Shaping a nanobody against the bacterial UPF0102 protein DRQ17_01990

The starting design was a nanobody whose three CDR loops lay across strands, a loop and a helical face of its target, the bacterial UPF0102 protein DRQ17_01990. All structures and mutation effects here came from computational prediction, not measurement.

Target: MVHAPYTGGHSDLSPKYRDIGEKTAVDFLLKKGYKILEKNFRFGKLEVDIIALKNDTIVFVEVKRREKSDFGSPEEFVDARKQRRVMKVAKFYMSRNGLFDTHHVRFDVISITGEEILHIEGAYREH

Starting nanobody: QVQLQESGGGLEQPGGSLRLSCATSGVSVSDFFTGWYRQAPGKQRELVATFRSIAFTKYADFVEGRFTISRDNAKNTVYLQMNGLRPEDTAVYYCHAEYLEEDAEEPDEYWGQGTQVTVSS

Computed backbone of the complex, before any changes:
Amino acid sequence: MVHAPYTGGHSDLSPKYRDIGEKTAVDFLLKKGYKILEKNFRFGKLEVDIIALKNDTIVFVEVKRREKSDFGSPEEFVDARKQRRVMKVAKFYMSRNGLFDTHHVRFDVISITGEEILHIEGAYREH
Amino acid sequence: QVQLQESGGGLEQPGGSLRLSCATSGVSVSDFFTGWYRQAPGKQRELVATFRSIAFTKYADFVEGRFTISRDNAKNTVYLQMNGLRPEDTAVYYCHAEYLEEDAEEPDEYWGQGTQVTVSS
């Protein structure tokens, strides 16, 4: 039995990044069988927290981290403007990498509230 | 203001090597989709290599594994390592970048001035 325990290692917790929420989301996605393509992907003024792959689907993931809130669930905080920005990045990422003909696109949210992780697949979509 | 400046071209023998550099200023190189193009006299400019993201790089078929594109974020520079040079590689090589402003519908494009690569026959 070949079981190499994967620690979230020193490289994943680099003080340079200092975002435990995104590290937690990456580890969560890896355990669910996703391949991580990009972390903190930027194109000009726009950014996406995680771009991942599962099967034939490229998944654009936004990570929401809240300790506590008296209002609304964390999932409700991907507002329309942020949704449009992520969808714009997705369009150019897919186009410039030639992925439209071979892959589907999905937009997910990973919500971290305290110690709880919630993965909302297809949290929003174009139109 | 975004500016791209190529360097590293020159005269080389067949089978030789050159490393082209594209120094960028005005924004972080990590914010671009970037690549290299070339243009020989009397021919159209053609793609050589692209660095679209960490997960994806693409090379033109004629590269045949001889060239490598890379990016050094600390130096704000994109590189093209050219090995196994052939006379057919003689051209002006251009750095290219795309940058998307928040409200733009299409990315802005930027080109360097070019650097000459000449491979003797």

Residues are numbered sequentially along each chain, not by an antibody scheme. At the center of the interface, binder Phe33, Leu100 and Pro107 rested against target Phe43 and Phe92. Around them, binder Asp31 formed a salt bridge with target Arg42, binder Glu98 with Arg96, and binder Glu102 with Arg81 and Arg85. Backbone hydrogen bonds held the target loop at Gly44 and Lys45, while CDR2 lay by target Leu37, Glu38 and Asn97.

Round 1. Glutamine in place of binder Glu102, methionine in place of Glu105 and tyrosine in place of Pro107 were computed to be strongly unfavorable. Glu102 had paired with target Arg81 and Arg85, Glu105 had grazed Phe92, and Pro107 had sat against Phe43 and Phe92. The variant could not be placed reliably, so lost charge pairing and crowding by tyrosine were only possible explanations. The starting design remained the incumbent, the best so far.

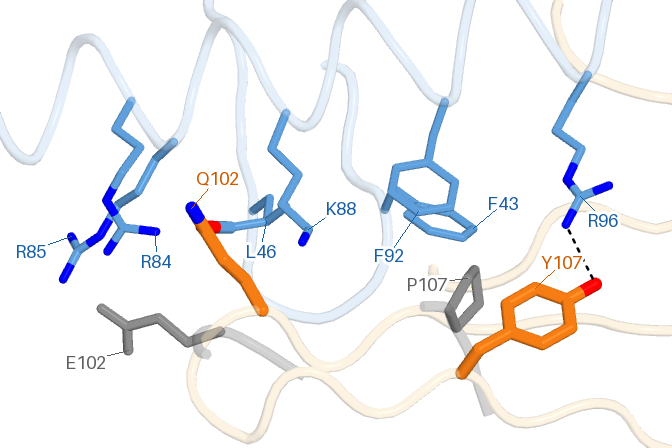
Glutamine in place of Glu102 and tyrosine in place of Pro107 near target Phe43, Arg85 and Phe92, with old side chains gray, new ones orange and target residues blue. Dashes in these pictures mark polar contacts in a single prediction; a bond that most other predictions lack is treated as absent in the text.

Round 2. With leucine in place of Arg52 and asparagine in place of Phe56, the nanobody was predicted to bind better. Arg52 had lain against target Arg96 and Asn97; leucine kept the Arg96 contact, perhaps easing repulsion between positive charges. Asn56 exchanged the ring's packing against target Leu37, Tyr93, Asn97 and Leu99 for a hydrogen bond to Asn97. Elsewhere, binder Lys58 reached Asn97 and binder Glu106 paired with target Lys91, while binder Ala55 left Leu37. Neither mutation could be credited alone, and both entered the incumbent.

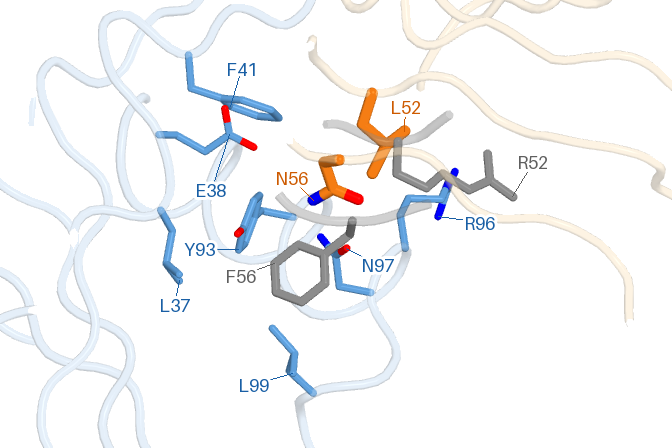
Leucine in place of Arg52 and asparagine in place of Phe56, near target Tyr93, Arg96 and Asn97.

Round 3. Serine in place of Asp31, with isoleucine in place of Leu100, was predicted to be highly deleterious. Asp31 had paired with target Arg42, and Leu100 had nestled among target Phe43, Leu46, Lys88 and Phe92. Serine cannot form a salt bridge, but without a trustworthy model of the variant, the contacts did not explain so large a drop. The pair was set aside.

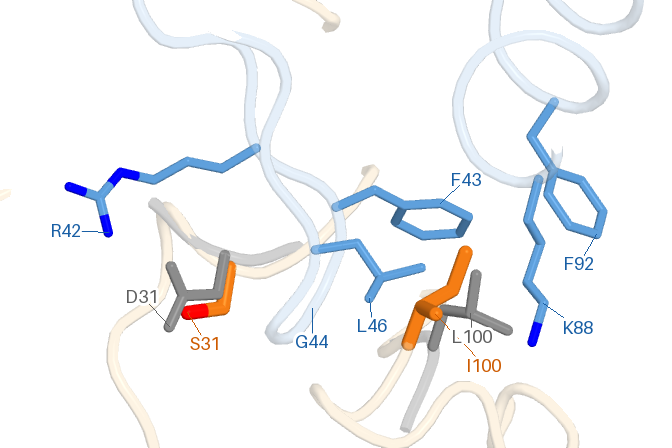
Serine in place of Asp31 and isoleucine in place of Leu100, near target Arg42, Phe43 and Phe92.

Round 4. A variant with phenylalanine in place of Leu52 and lysine in place of Leu100 was predicted to bind far worse, and the incumbent stood. Leu52 had touched target Arg96. No dependable arrangement emerged, but lysine at 100 would have brought a positive charge into a largely hydrophobic site beside target Lys88, a plausible cost.

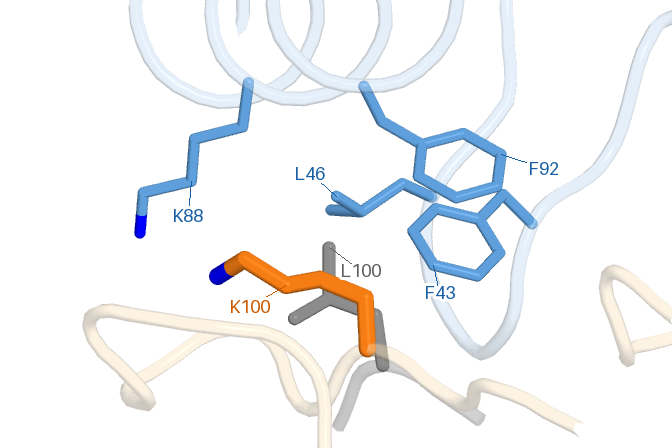
Lysine in place of Leu100, among target Phe43, Leu46, Lys88 and Phe92.

Round 5. Isoleucine in place of Ser30, histidine in place of Tyr99 and serine in place of Asp103 were computed to be very unfavorable and were dropped. Tyr99 had leaned on target Gly44, while Ser30 and Asp103 had only brushed target Arg42 and Lys88, respectively. Such modest contacts did not explain why the variant lacked a clear binding position.

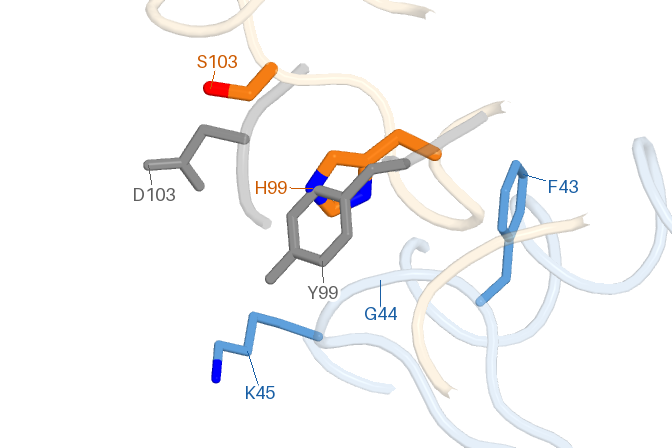
Histidine in place of Tyr99 and serine in place of Asp103, with target Phe43, Gly44 and Lys45.

Round 6. Putting aspartate in place of Glu106 and glycine in place of Pro107 was predicted to be strongly deleterious, leaving the incumbent unchanged. The new geometry was uncertain. The shorter acid may have fallen short of target Lys91, and glycine would have loosened CDR3 while removing the ring that met target Phe43 and Phe92.

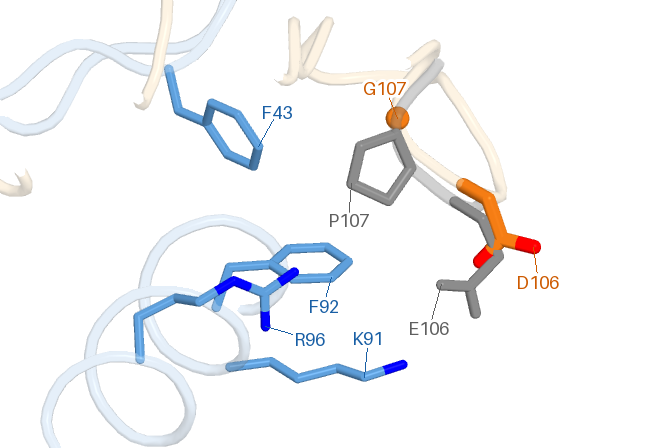
Aspartate in place of Glu106 and glycine in place of Pro107, near target Phe43, Lys91 and Phe92.

Round 7. With histidine in place of Ser53, tryptophan in place of Tyr99 and tyrosine in place of Leu100, predicted binding was much worse. His53 preserved the contacts with target Glu38 and Phe41, and Trp99 touched target Lys45 as well as Gly44. However, the nanobody shifted: Tyr100 lacked leucine's contact with target Phe92, binder Phe33 traded target Phe41 for Phe92, and binder Glu102 lost Arg85, although binder Asp103 gained a salt bridge to Arg81. The larger rings may have displaced the loops. None was kept.

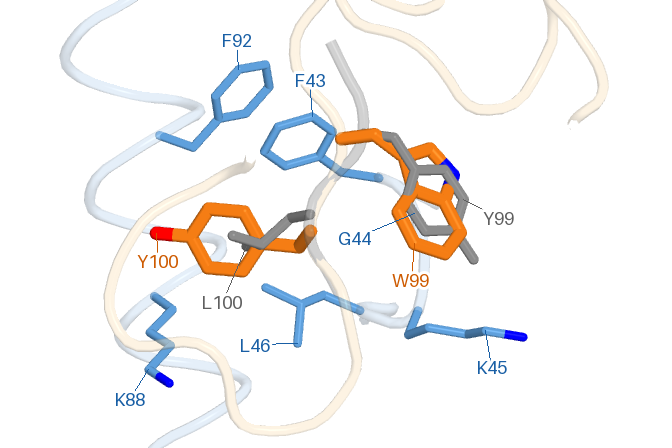
Tryptophan in place of Tyr99 and tyrosine in place of Leu100, near target Gly44, Lys45 and Phe92.

Round 8. Proline in place of Tyr99 and isoleucine in place of Leu100 were computed to be highly unfavorable, so the incumbent stayed. Tyr99 had covered target Gly44, and the backbone of Leu100 had hydrogen-bonded to that of target Lys45. Proline may have distorted this stretch, though no reliable complex was available to show it.

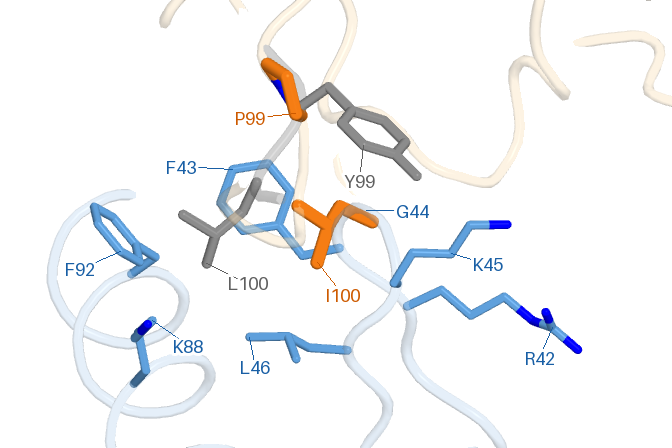
Proline in place of Tyr99 and isoleucine in place of Leu100, beside target Phe43, Gly44 and Lys45.

Round 9. The combination of tyrosine in place of Asn56, glutamine in place of Glu106 and tryptophan in place of Pro107 was predicted to be severely deleterious and was discarded. Its placement was unresolved. The mutations put at risk, respectively, the hydrogen bond to target Asn97, the salt bridge to Lys91 and the fit against Phe43 and Phe92.

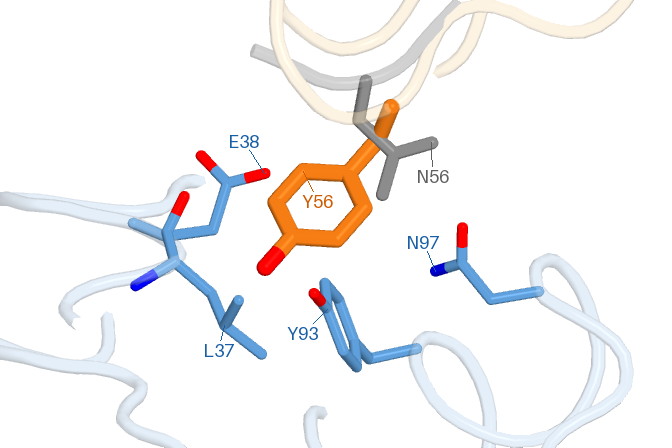
Tyrosine in place of Asn56, near target Leu37, Tyr93 and Asn97.

Round 10. Asparagine in place of Ser30, isoleucine in place of Leu100 and aspartate in place of Glu102 were predicted to be beneficial, and all joined the incumbent. Asn30 still only skimmed target Arg42. Ile100 retained leucine's packing and backbone hydrogen bond. Asp102 kept the salt bridges to target Arg81 and Arg85 but lay against Lys45 rather than Arg85, and binder Tyr99 also reached Lys45. Preserving chemistry while adjusting shape may have seated CDR3 more snugly. The result also suggested that isoleucine alone did not account for rounds 3 and 8.

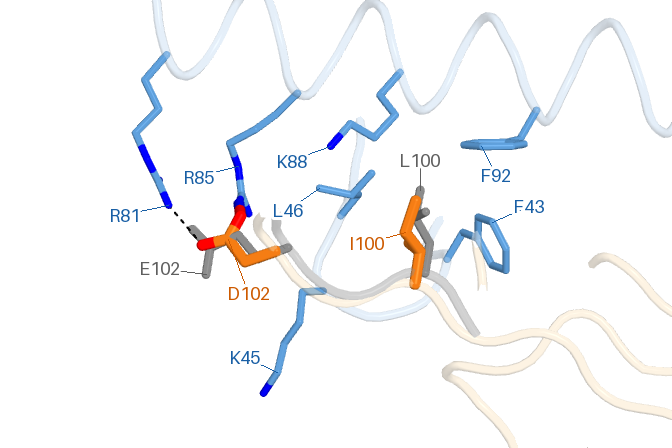
Isoleucine in place of Leu100 and aspartate in place of Glu102, near target Phe43, Lys45, Arg81 and Arg85.

Round 11. Serine in place of Asp31, proline in place of Ile54 and glutamine in place of Glu109 were computed to be favorable, giving a new incumbent. Ser31 gave up the salt bridge to target Arg42, but kept the backbone hydrogen bond to Gly44 and settled against that residue. Binder positions 54 and 109 made no lasting target contact before or after. Binder Lys58 gained a hydrogen bond to target Asn97, while binder Tyr99 left Lys45. Proline may have stiffened CDR2, but the source of the gain was unclear. Both mutations from round 3 were now present, so their effect apparently depended on the surrounding sequence.

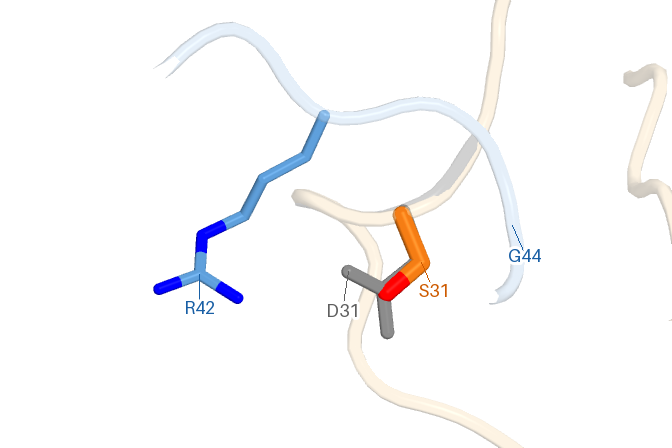
Serine in place of Asp31, beside target Arg42 and Gly44.

Round 12. Given tyrosine in place of Phe33 and leucine in place of Tyr99, the nanobody was predicted to bind far worse, and neither was retained. Phe33 had fitted against target Phe41, Phe43 and Arg96, where an added hydroxyl may have lacked room. Leucine may also have covered target Gly44 less well than a flat ring. The variant's structure was too uncertain to tell.

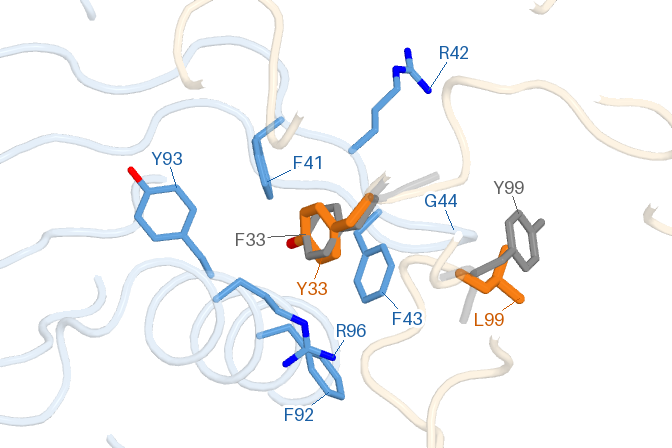
Tyrosine in place of Phe33 and leucine in place of Tyr99, near target Phe41, Phe43, Gly44 and Arg96.

Round 13. Histidine in place of Leu52, together with aspartate in place of Pro107, was computed to be strongly unfavorable, and the incumbent held. Leu52 had by now made only glancing contact with target Phe41, Arg96 and Asn97. No convincing complex emerged; one likely cost was a charge where proline had met target Phe43 and Phe92.

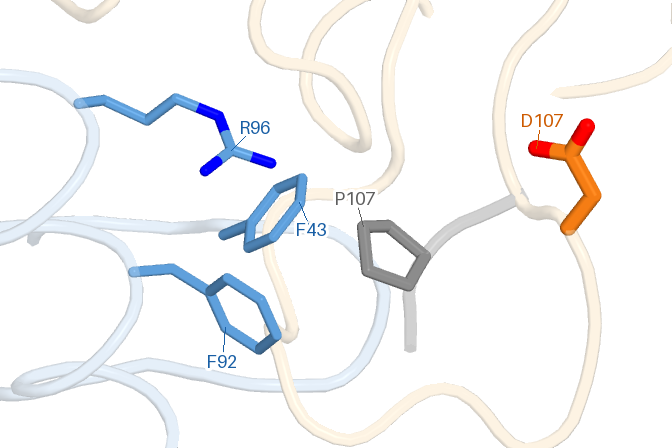
Aspartate in place of Pro107, near target Phe43, Phe92 and Arg96.

Round 14. Arginine in place of Asn56, tryptophan in place of Glu98 and tyrosine in place of Glu106 were predicted to be highly deleterious and were not adopted. They replaced a hydrogen-bond partner of target Asn97 and removed the acids paired with Arg96 and Lys91. The binding mode was undefined, but a more positive binder probably suited this basic surface poorly.

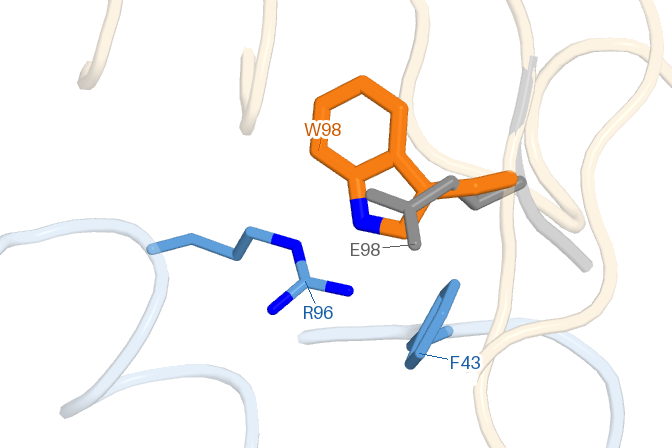
Tryptophan in place of Glu98, beside target Phe43 and Arg96.

Round 15. With glutamine in place of Leu52 and aspartate in place of Ile100, the design was predicted to bind much worse than the incumbent and was rejected. It had no well-defined position on the target. Leu52 had been peripheral, whereas Ile100 had sat among target Phe43, Leu46, Lys88 and Phe92, where burying a carboxylate was probably costly despite the nearby lysine.

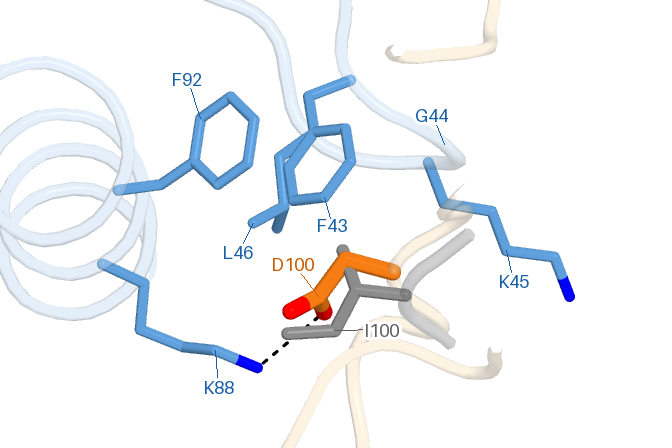
Aspartate in place of Ile100, among target Phe43, Leu46, Lys88 and Phe92.

The best design overall was the incumbent from round 11, which carried the mutations of rounds 2, 10 and 11 and was predicted to bind far better than the start.

Final nanobody: QVQLQESGGGLEQPGGSLRLSCATSGVSVNSFFTGWYRQAPGKQRELVATFLSPANTKYADFVEGRFTISRDNAKNTVYLQMNGLRPEDTAVYYCHAEYIEDDAEEPDQYWGQGTQVTVSS

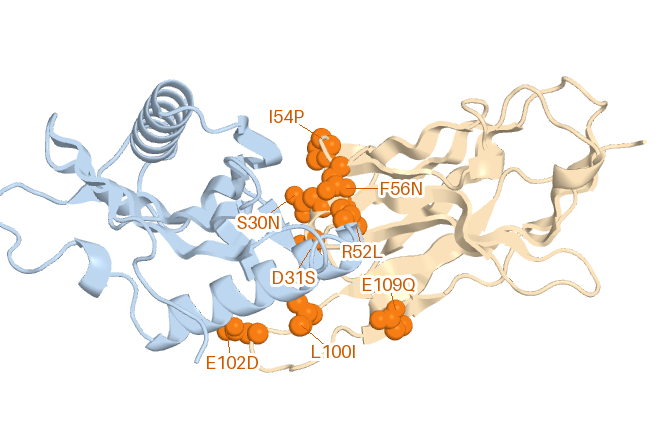
The whole final complex, with the target pale blue, the binder pale orange and side chains that differ from the start as orange spheres.

The predictions favored a hydrophobic center bordered by acids, although mutations always came in groups and individual preferences remained inferences. The center used binder Phe33, leucine or isoleucine at 100, and Pro107 to cover the patch around target Phe43 and Phe92. Acids at binder 98, 102 and 106 met target Arg96, the Arg81 and Arg85 pair, and Lys91, respectively, whereas the acid at 31 was dispensable in the final setting. The backbones of binder 31 and 100 held target Gly44 and Lys45, with binder Tyr99 alongside. In CDR2, the favored set was an uncharged Leu52 with polar Ser53, Asn56 and Lys58, the polar residues hydrogen-bonding to target Glu38 or Asn97. The predictions disfavored combinations that put a charge or an aromatic ring at 100, replaced Phe33, Tyr99 or Pro107, or removed the acids facing the target's basic helix.